# Mutating a nanobody against the quinol monooxygenase YgiN

The starting design is a nanobody that sits across a helical stretch and a neighbouring strand of YgiN, a quinol monooxygenase from Gallaecimonas pentaromativorans. Every structure and outcome here is a computed prediction, untested by experiment.

Target sequence: MHEELAVVATIVAEQGFEAEVLAALKAVELKTQDEDGCLYYHLYRDSADSTRLVMLERWRDQAALDAHIAAAPFQALAQALEGKAQLQVTTLSREP

Starting nanobody: EVQLVESGGGLVQAGGSLRLSCVASGITLEKTIIAWYRQPPGNERDWVATIRKGSTRYADSVKGRFTVSRDNAKNTLYLQMNSLEPEDTATYYCWDFNHNIWGQGTLVTVSS

Modelled complex:
């Protein structure tokens, strides 16, 4: 009954925070791999715009994503990036 | 530009109740994943509750005592806190998951 979700998170670090933001994103990428319902969680750099990072994610269902949002690794990321990056997060349902 | 403004904090006796508000601008709360966090003095921010369309989740420590609700017409998120305990003393923040935007916080002090 529950459908797989995709998430596209676009991240642009504020000037001077580029390395710090990248390190924080790599840390959450590693820690999230073991979360229940995480099917895919990998960080990419826009090949045409090196200032843009993208986290591409796949989650088994909405409950898995809700749990991730409440989990310590993501909560630590959210606090670490406060004031240091602009984020846009879009959650997507797979088209049949 | 996204802004979140919390209010309603104050001093309350243990066992009492308090209702916090978070007024949003630059987003439509109905279409957003929004959460309450709290930061006890000298500690890290702790997740309290998350609301999205059709779903609400609570931290175990507040289940049955705290309720999140949303008034879409006022674009406002509420946190109703009942049966307050001294351990609930914290600065309470609302947070927008979709943009990682935090409010300024509102202080709640629960005295014994």
């Amino acid at each position: 009954m529950h459908e797989e979700l995709a998430v596209v998170a676009t991240i642009v670090a504020e000037q001077g925070f580029e390395a710090e933001v990248l390190a924080a994103l790599k840390a959450v990428e590693l820690k999230t791999q073991d979360e229940d319902g995480c099917l895919y969680y990998h960080l990419y750099r826009d090949s045409a715009d090196s200032t843009r990072l993208v986290m591409l994610e796949r989650w088994r269902d909405q409950a898995a994503l809700d749990a991730h949002i409440a989990a310590a690794p993501f909560q630590a990321l959210a606090q670490a990036l406060e004031g240091k990056a602009q984020l846009q997060v879009t959650t997507l349902s797979r088209e049949p | 530009e996204v802004q979140l403004v919390e209010s309603g904090g104050g001093l309350v006796q243990a066992g009492g109740s308090l209702r916090l508000s978070c007024v949003a601008s630059g987003i439509t709360l109905e279409k957003t994943i929004i959460a309450w966090y709290r930061q006890p003095p000298g500690n890290e921010r702790d997740w309290v509750a998350t609301i999205r369309k059709g779903s609400t989740r609570y931290a175990d420590s507040v289940k049955g005592r705290f309720t999140v609700s949303r008034d879409n017409a006022k674009n406002t998120l509420y946190l109703q806190m009942n049966s307050l305990e001294p351990e609930d003393t914290a600065t309470y923040y609302c947070w927008d998951f979709n943009h990682n935007i935090w409010g300024q916080g509102t202080l709640v002090t629960v005295s014994s």

Numbering runs sequentially along each chain and follows no antibody scheme. Target residues are labelled as such, and all others belong to the nanobody.

Of the three binding loops, CDR1 rests Ile33 on target Ile69. CDR2 brings Arg52 and Arg57 to target Asp66, with Arg52 forming a salt bridge. In CDR3, Trp95 and Phe97 cover target Ile69 and Phe74, while Asn98, His99 and Asn100 lie along the target strand from Leu87 to Val89. Framework residues Tyr37, Arg45, Trp47 and Trp102 meet the target between Ala70 and Glu82.

Each candidate is made from the working design, the best so far, and compared with it.

1. Q: What does p.Arg52Gly do in CDR2? A: It is expected to hurt badly. Arg52 lies against target Gln62 and Asp66 and pairs its positive charge with the aspartate. Glycine has no side chain to do either job, and the nanobody can no longer be placed reliably on the target.

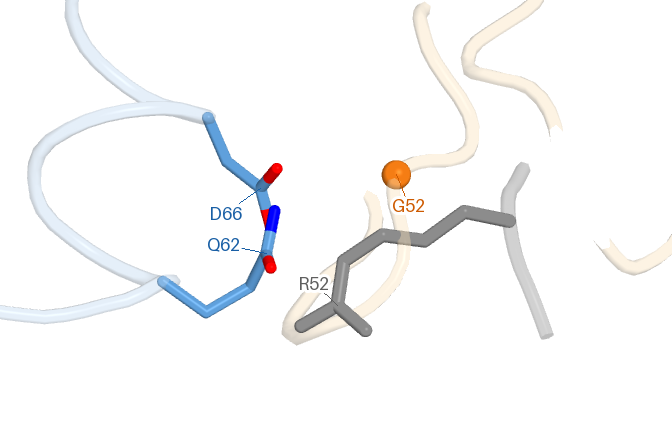
The p.Arg52Gly site, with the old residue in gray, the new one in orange, and target Gln62 and Asp66 in blue. Dashes in these pictures mark polar contacts in a single prediction; only those that persist from model to model count as bonds in the text.

2. Q: How does p.Arg52Lys, which keeps the charge, fare? A: It comes out far behind in the prediction. Lysine still touches target Gln62 but makes no salt bridge to target Asp66, and Ile33, Trp47 and Trp102 also lose packing. Charge alone seems insufficient without arginine's longer reach and flat, hydrogen-bonding tip.

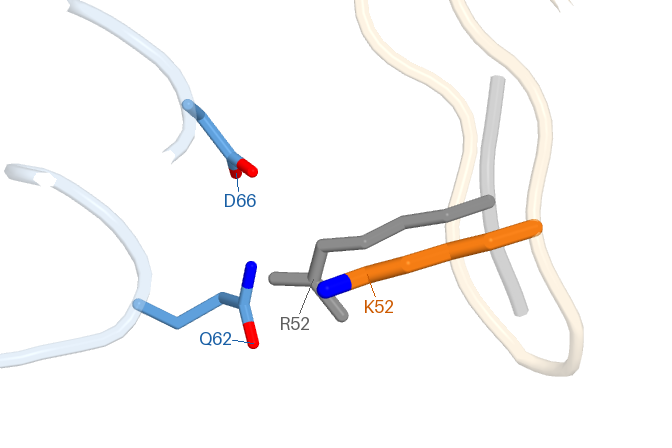
The p.Arg52Lys mutation beside target Gln62 and Asp66.

3. Q: What happens with p.Phe97Ser in CDR3? A: This candidate comes out behind in the prediction. The phenyl ring covers a hydrophobic patch of target Ile69, Phe74 and Val89, whereas small, polar serine only grazes the valine. Asn98 also trades a hydrogen bond to that valine for packing. Uncovering the patch is the likely cost.

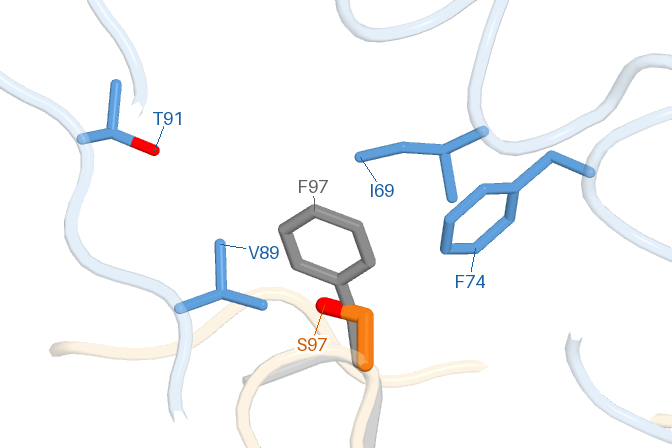
The p.Phe97Ser mutation with target Ile69, Phe74, Val89 and Thr91.

4. Q: And p.Phe97Asp at the same position? A: It is expected to hurt a great deal. With the ring gone from target Ile69, Phe74 and Val89, no dependable arrangement of the complex emerges. Burying a negative charge among nonpolar side chains is costly, which may explain why aspartate fares worse than serine.

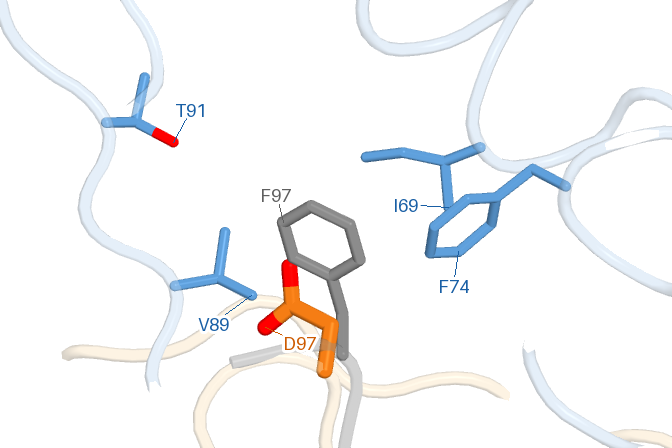
The p.Phe97Asp variant laid onto the earlier design's pose, near target Ile69, Phe74 and Val89.

5. Q: What is the effect of p.Leu29Val in CDR1? A: It comes out ahead in the prediction and joins the working design. Neither leucine nor the shorter valine touches the target consistently, so contacts do not explain the gain. An effect on the loop's shape is one possibility.

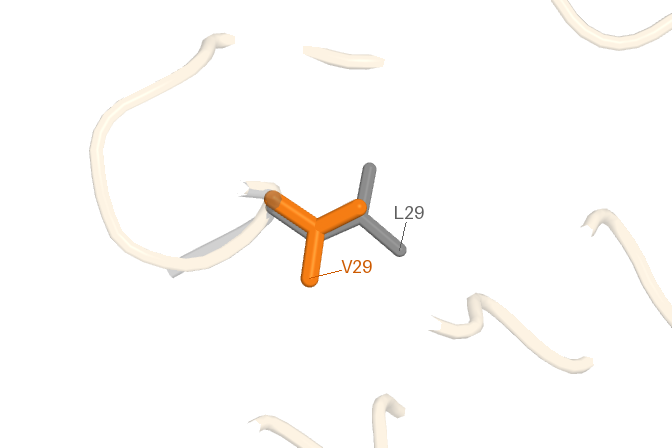
The p.Leu29Val mutation, with no target residue close enough to draw.

6. Q: Where does p.His99Asn in CDR3 leave the design? A: Far behind in the prediction. Asparagine keeps histidine's hydrogen bond to target Gln88, but Trp95 leaves target Ile69 and Asn100 loses its hold on target Ala78. CDR2 gains contacts with target Asp66 and Ala67. A shift in CDR3 may be responsible, though these mixed changes hardly explain so large a drop.

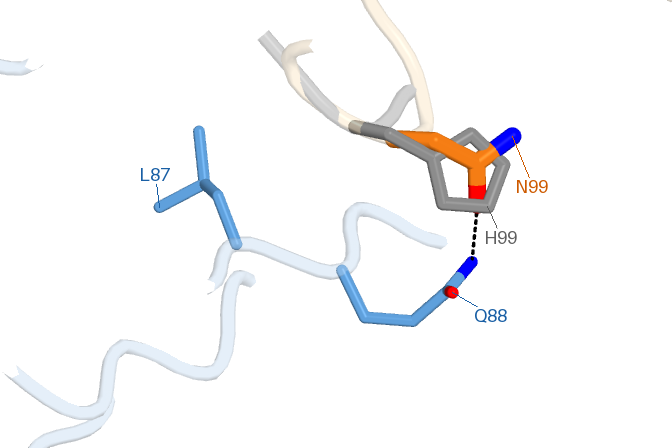
The p.His99Asn mutation next to target Leu87 and Gln88.

7. Q: What does a larger ring, p.Phe97Trp, do? A: It is expected to hurt. Tryptophan keeps the contacts with target Ile69, Phe74 and Val89 and also reaches target Val7 and Leu65. Touching more of the target does not guarantee a better fit, and the double ring may be too bulky to sit comfortably.

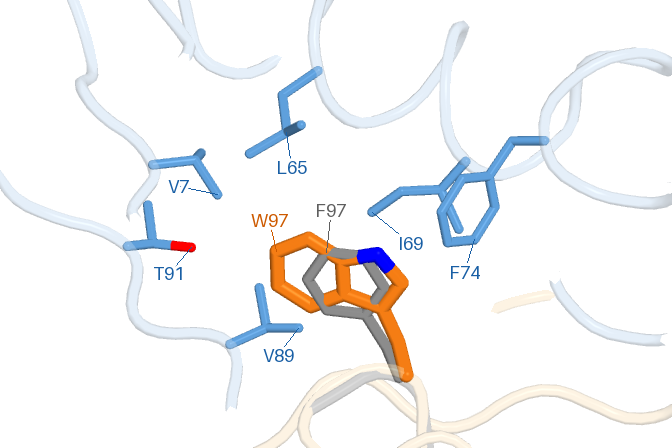
The p.Phe97Trp mutation among target Val7, Leu65, Ile69, Phe74 and Val89.

8. Q: How about a branched side chain, p.Phe97Ile? A: The prediction puts it behind. Isoleucine keeps target Phe74 but misses target Ile69 and Val89. Tyr37, Arg45 and Trp95 lose packing, while Glu44, Ser55 and Arg57 pick up contacts. Being hydrophobic appears insufficient here without the reach of a ring.

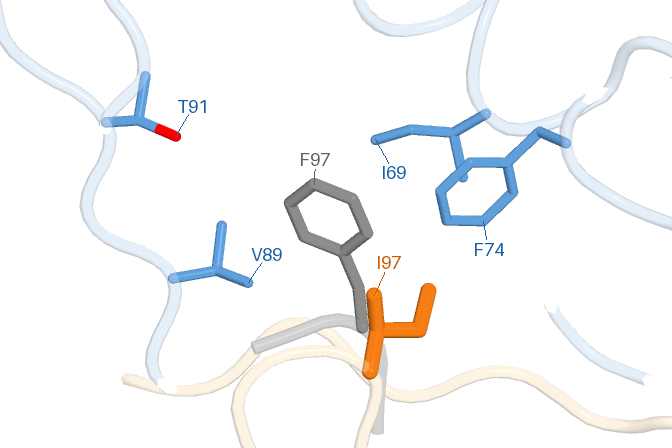
The p.Phe97Ile mutation with target Ile69, Phe74 and Val89.

9. Q: What comes of p.Arg57Lys in CDR2? A: This swap is expected to hurt. Arginine rests against target Asp66, which lysine only brushes. Since the charge is unchanged, the loss probably reflects arginine's length and broader tip.

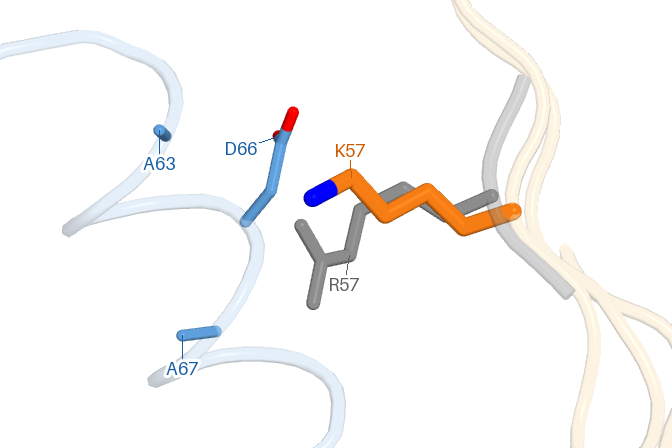
The p.Arg57Lys mutation near target Ala63, Asp66 and Ala67.

10. Q: What does adding a hydroxyl, p.Phe97Tyr, do? A: It is expected to help, and Tyr97 is carried forward with Val29. Tyrosine covers target Ile69, Phe74 and Val89 as phenylalanine does, and Arg52 gains packing against target Asp66. The single ring seems to preserve the fit. No hydrogen bond from the hydroxyl to the target appears, so the source of the gain is uncertain.

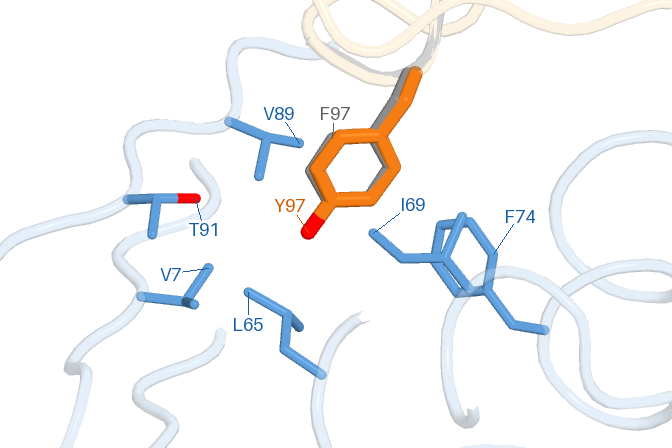
The p.Phe97Tyr mutation among target Val7, Leu65, Ile69, Phe74 and Val89.

11. Q: How does p.Asn100Ile in CDR3 compare? A: It comes out behind in the prediction. Asparagine touches target Ala78 and Leu87 and hydrogen-bonds to the alanine's backbone. Isoleucine keeps both neighbours and adds target Phe74 and Val89, but cannot make that bond. Its branched bulk may sit poorly in this part of the loop.

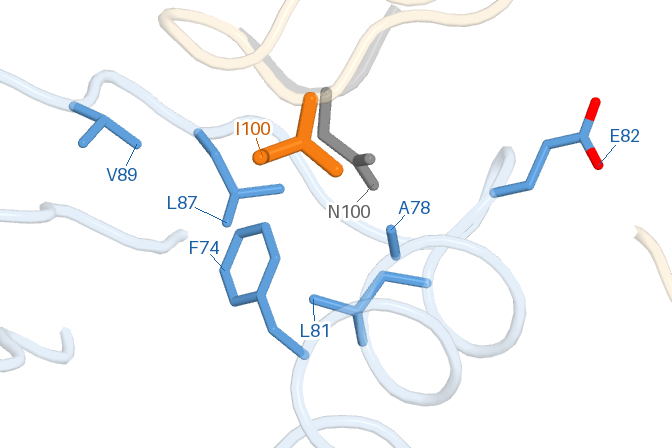
The p.Asn100Ile mutation with target Phe74, Ala78, Leu87 and Val89.

12. Q: What follows from p.Tyr97Val? A: It is expected to hurt severely. Of target Ile69, Phe74 and Val89, the short valine reaches only Phe74. Trp95 also slips off target Ile69 and Asn100 loses its hydrogen bond to target Ala78. New contacts from Glu44, Ser55 and Arg57 apparently cannot replace a ring spanning the patch.

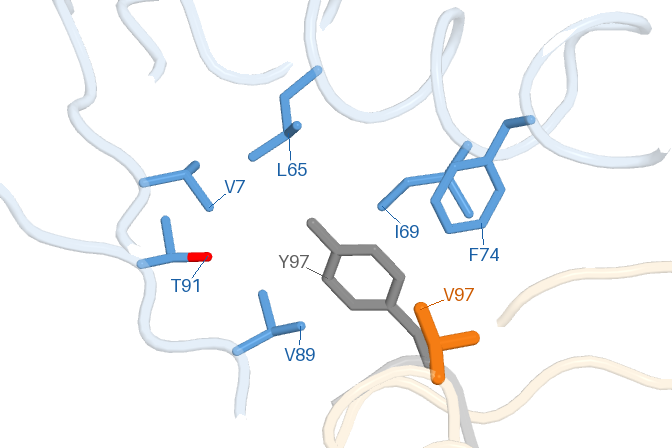
The p.Tyr97Val mutation beside target Ile69, Phe74 and Val89.

13. Q: What if p.Asn100Gly removes that side chain altogether? A: The candidate comes out ahead in the prediction and becomes the working design. Glycine gives up the hydrogen bond and packing at target Ala78 and only skims target Leu87, while Trp95 loses target Ile69. These losses do not explain an improvement. Glycine may allow a backbone shape that is harder for asparagine or isoleucine to adopt.

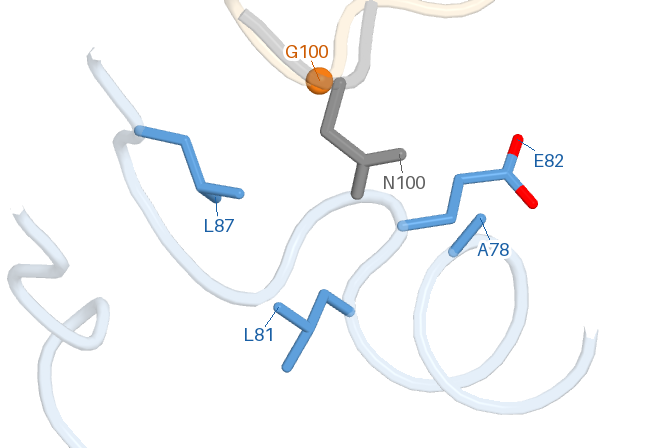
The p.Asn100Gly site with target Ala78, Leu81, Glu82 and Leu87.

14. Q: How does p.Ile33Gly in CDR1 fare? A: It comes out about level in the prediction, so Ile33 stays. The contact with target Ile69 disappears. Arg52 moves its packing from target Gln62 and Asp66 to target Leu65, and Lys53 picks up target Gln62. Either the isoleucine contributes little or this rearrangement compensates.

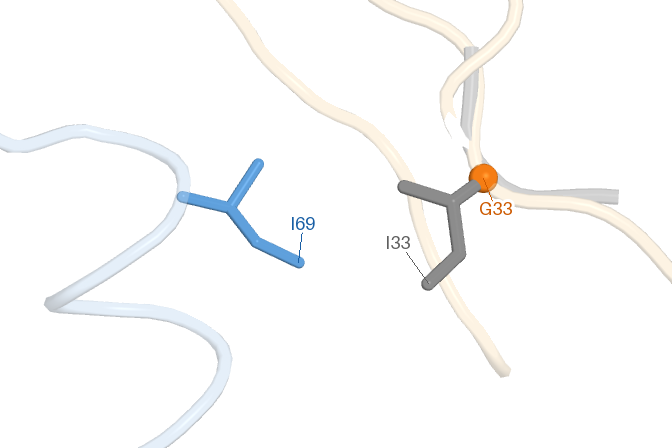
The p.Ile33Gly site next to target Ile69.

15. Q: What does the nonpolar p.Arg52Leu do? A: The prediction leaves it far behind. Leucine touches target Asp66 but cannot form a salt bridge, and it misses target Gln62. Trp102 also loses contacts with target Ala78 and Gln79. A hydrocarbon is probably a poor partner for the charged aspartate.

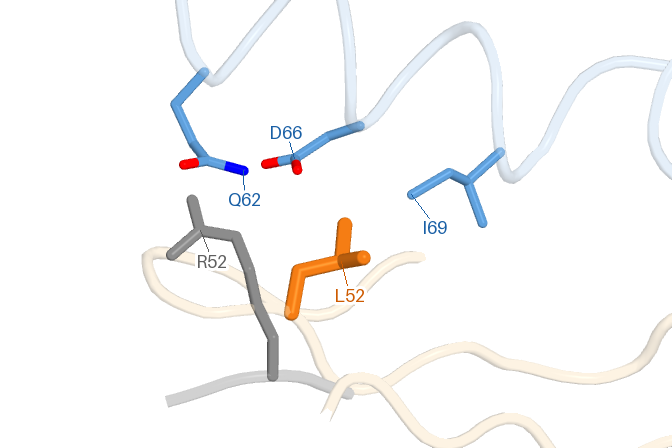
The p.Arg52Leu mutation with target Gln62, Asp66 and Ile69.

16. Q: What about p.Trp95Phe in CDR3? A: It is expected to make little difference, and Trp95 is retained. Both rings lie against target Phe74 and Ala78, suggesting that the smaller one suffices. Elsewhere, Tyr37 gains a hydrogen bond to the backbone of target Ile69, while Ile33 and Trp47 lose packing.

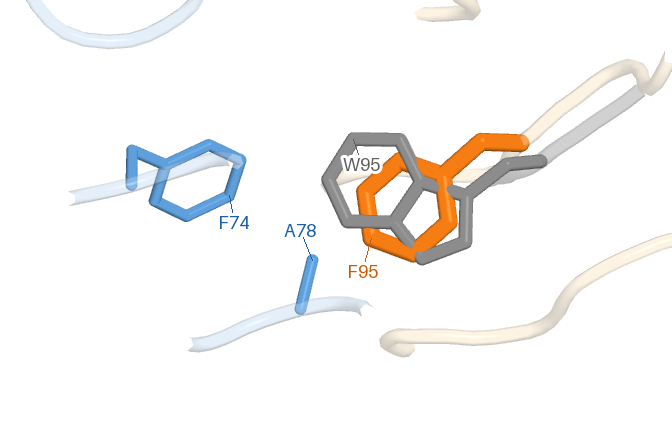
The p.Trp95Phe mutation beside target Phe74 and Ala78.

17. Q: How does p.Thr50Val in CDR2 turn out? A: It is expected to hurt. The two similarly shaped residues both make only glancing contact with target Ile69, so the interface offers no explanation. Threonine's hydroxyl may matter within the nanobody itself.

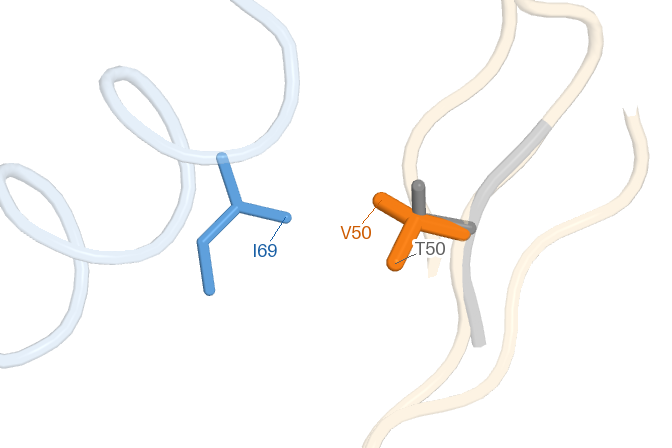
The p.Thr50Val mutation near target Ile69.

18. Q: What does an aromatic ring, p.Arg52Phe, do? A: It comes out a long way behind in the prediction. Phenylalanine keeps target Gln62 but loses both packing and the salt bridge at target Asp66. No replacement tried for Arg52 shows that bridge, making its loss the likeliest common cause.

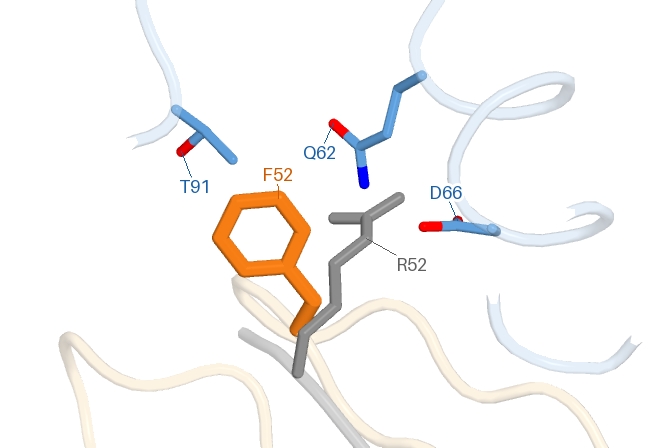
The p.Arg52Phe mutation with target Gln62, Asp66 and Thr91.

The best design is candidate 13, which carries p.Leu29Val, p.Phe97Tyr and p.Asn100Gly. It comes out far ahead of the start in the prediction, with a confidently modelled interface.

Final nanobody: EVQLVESGGGLVQAGGSLRLSCVASGITVEKTIIAWYRQPPGNERDWVATIRKGSTRYADSVKGRFTVSRDNAKNTLYLQMNSLEPEDTATYYCWDYNHGIWGQGTLVTVSS

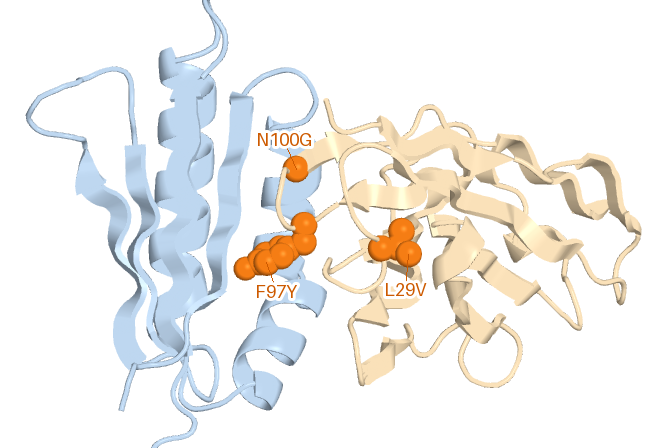
The final complex, with the target in pale blue, the nanobody in pale orange and the mutated side chains as orange spheres.

Against this face of YgiN, the predictions favor arginine at nanobody position 52, paired with target Asp66, and a single aromatic ring at position 97, preferably tyrosine, across target Ile69, Phe74 and Val89. They also prefer His99 to asparagine beside target Gln88, and Arg57 to lysine. In the model, Asn98 bonds to the backbone of target Val89, Arg45 forms a salt bridge with target Glu82, and framework aromatics line the helical surface, although no candidate tests these residues.

At positions with little or no target contact, the predictions favor Val29, Thr50 and Gly100. They tolerate glycine at 33 or phenylalanine at 95. They disfavor replacing Arg52, even with lysine, putting a small, acidic, branched or oversized side chain at 97, and adding hydrophobic bulk at 100, even when a larger residue touches more of the target.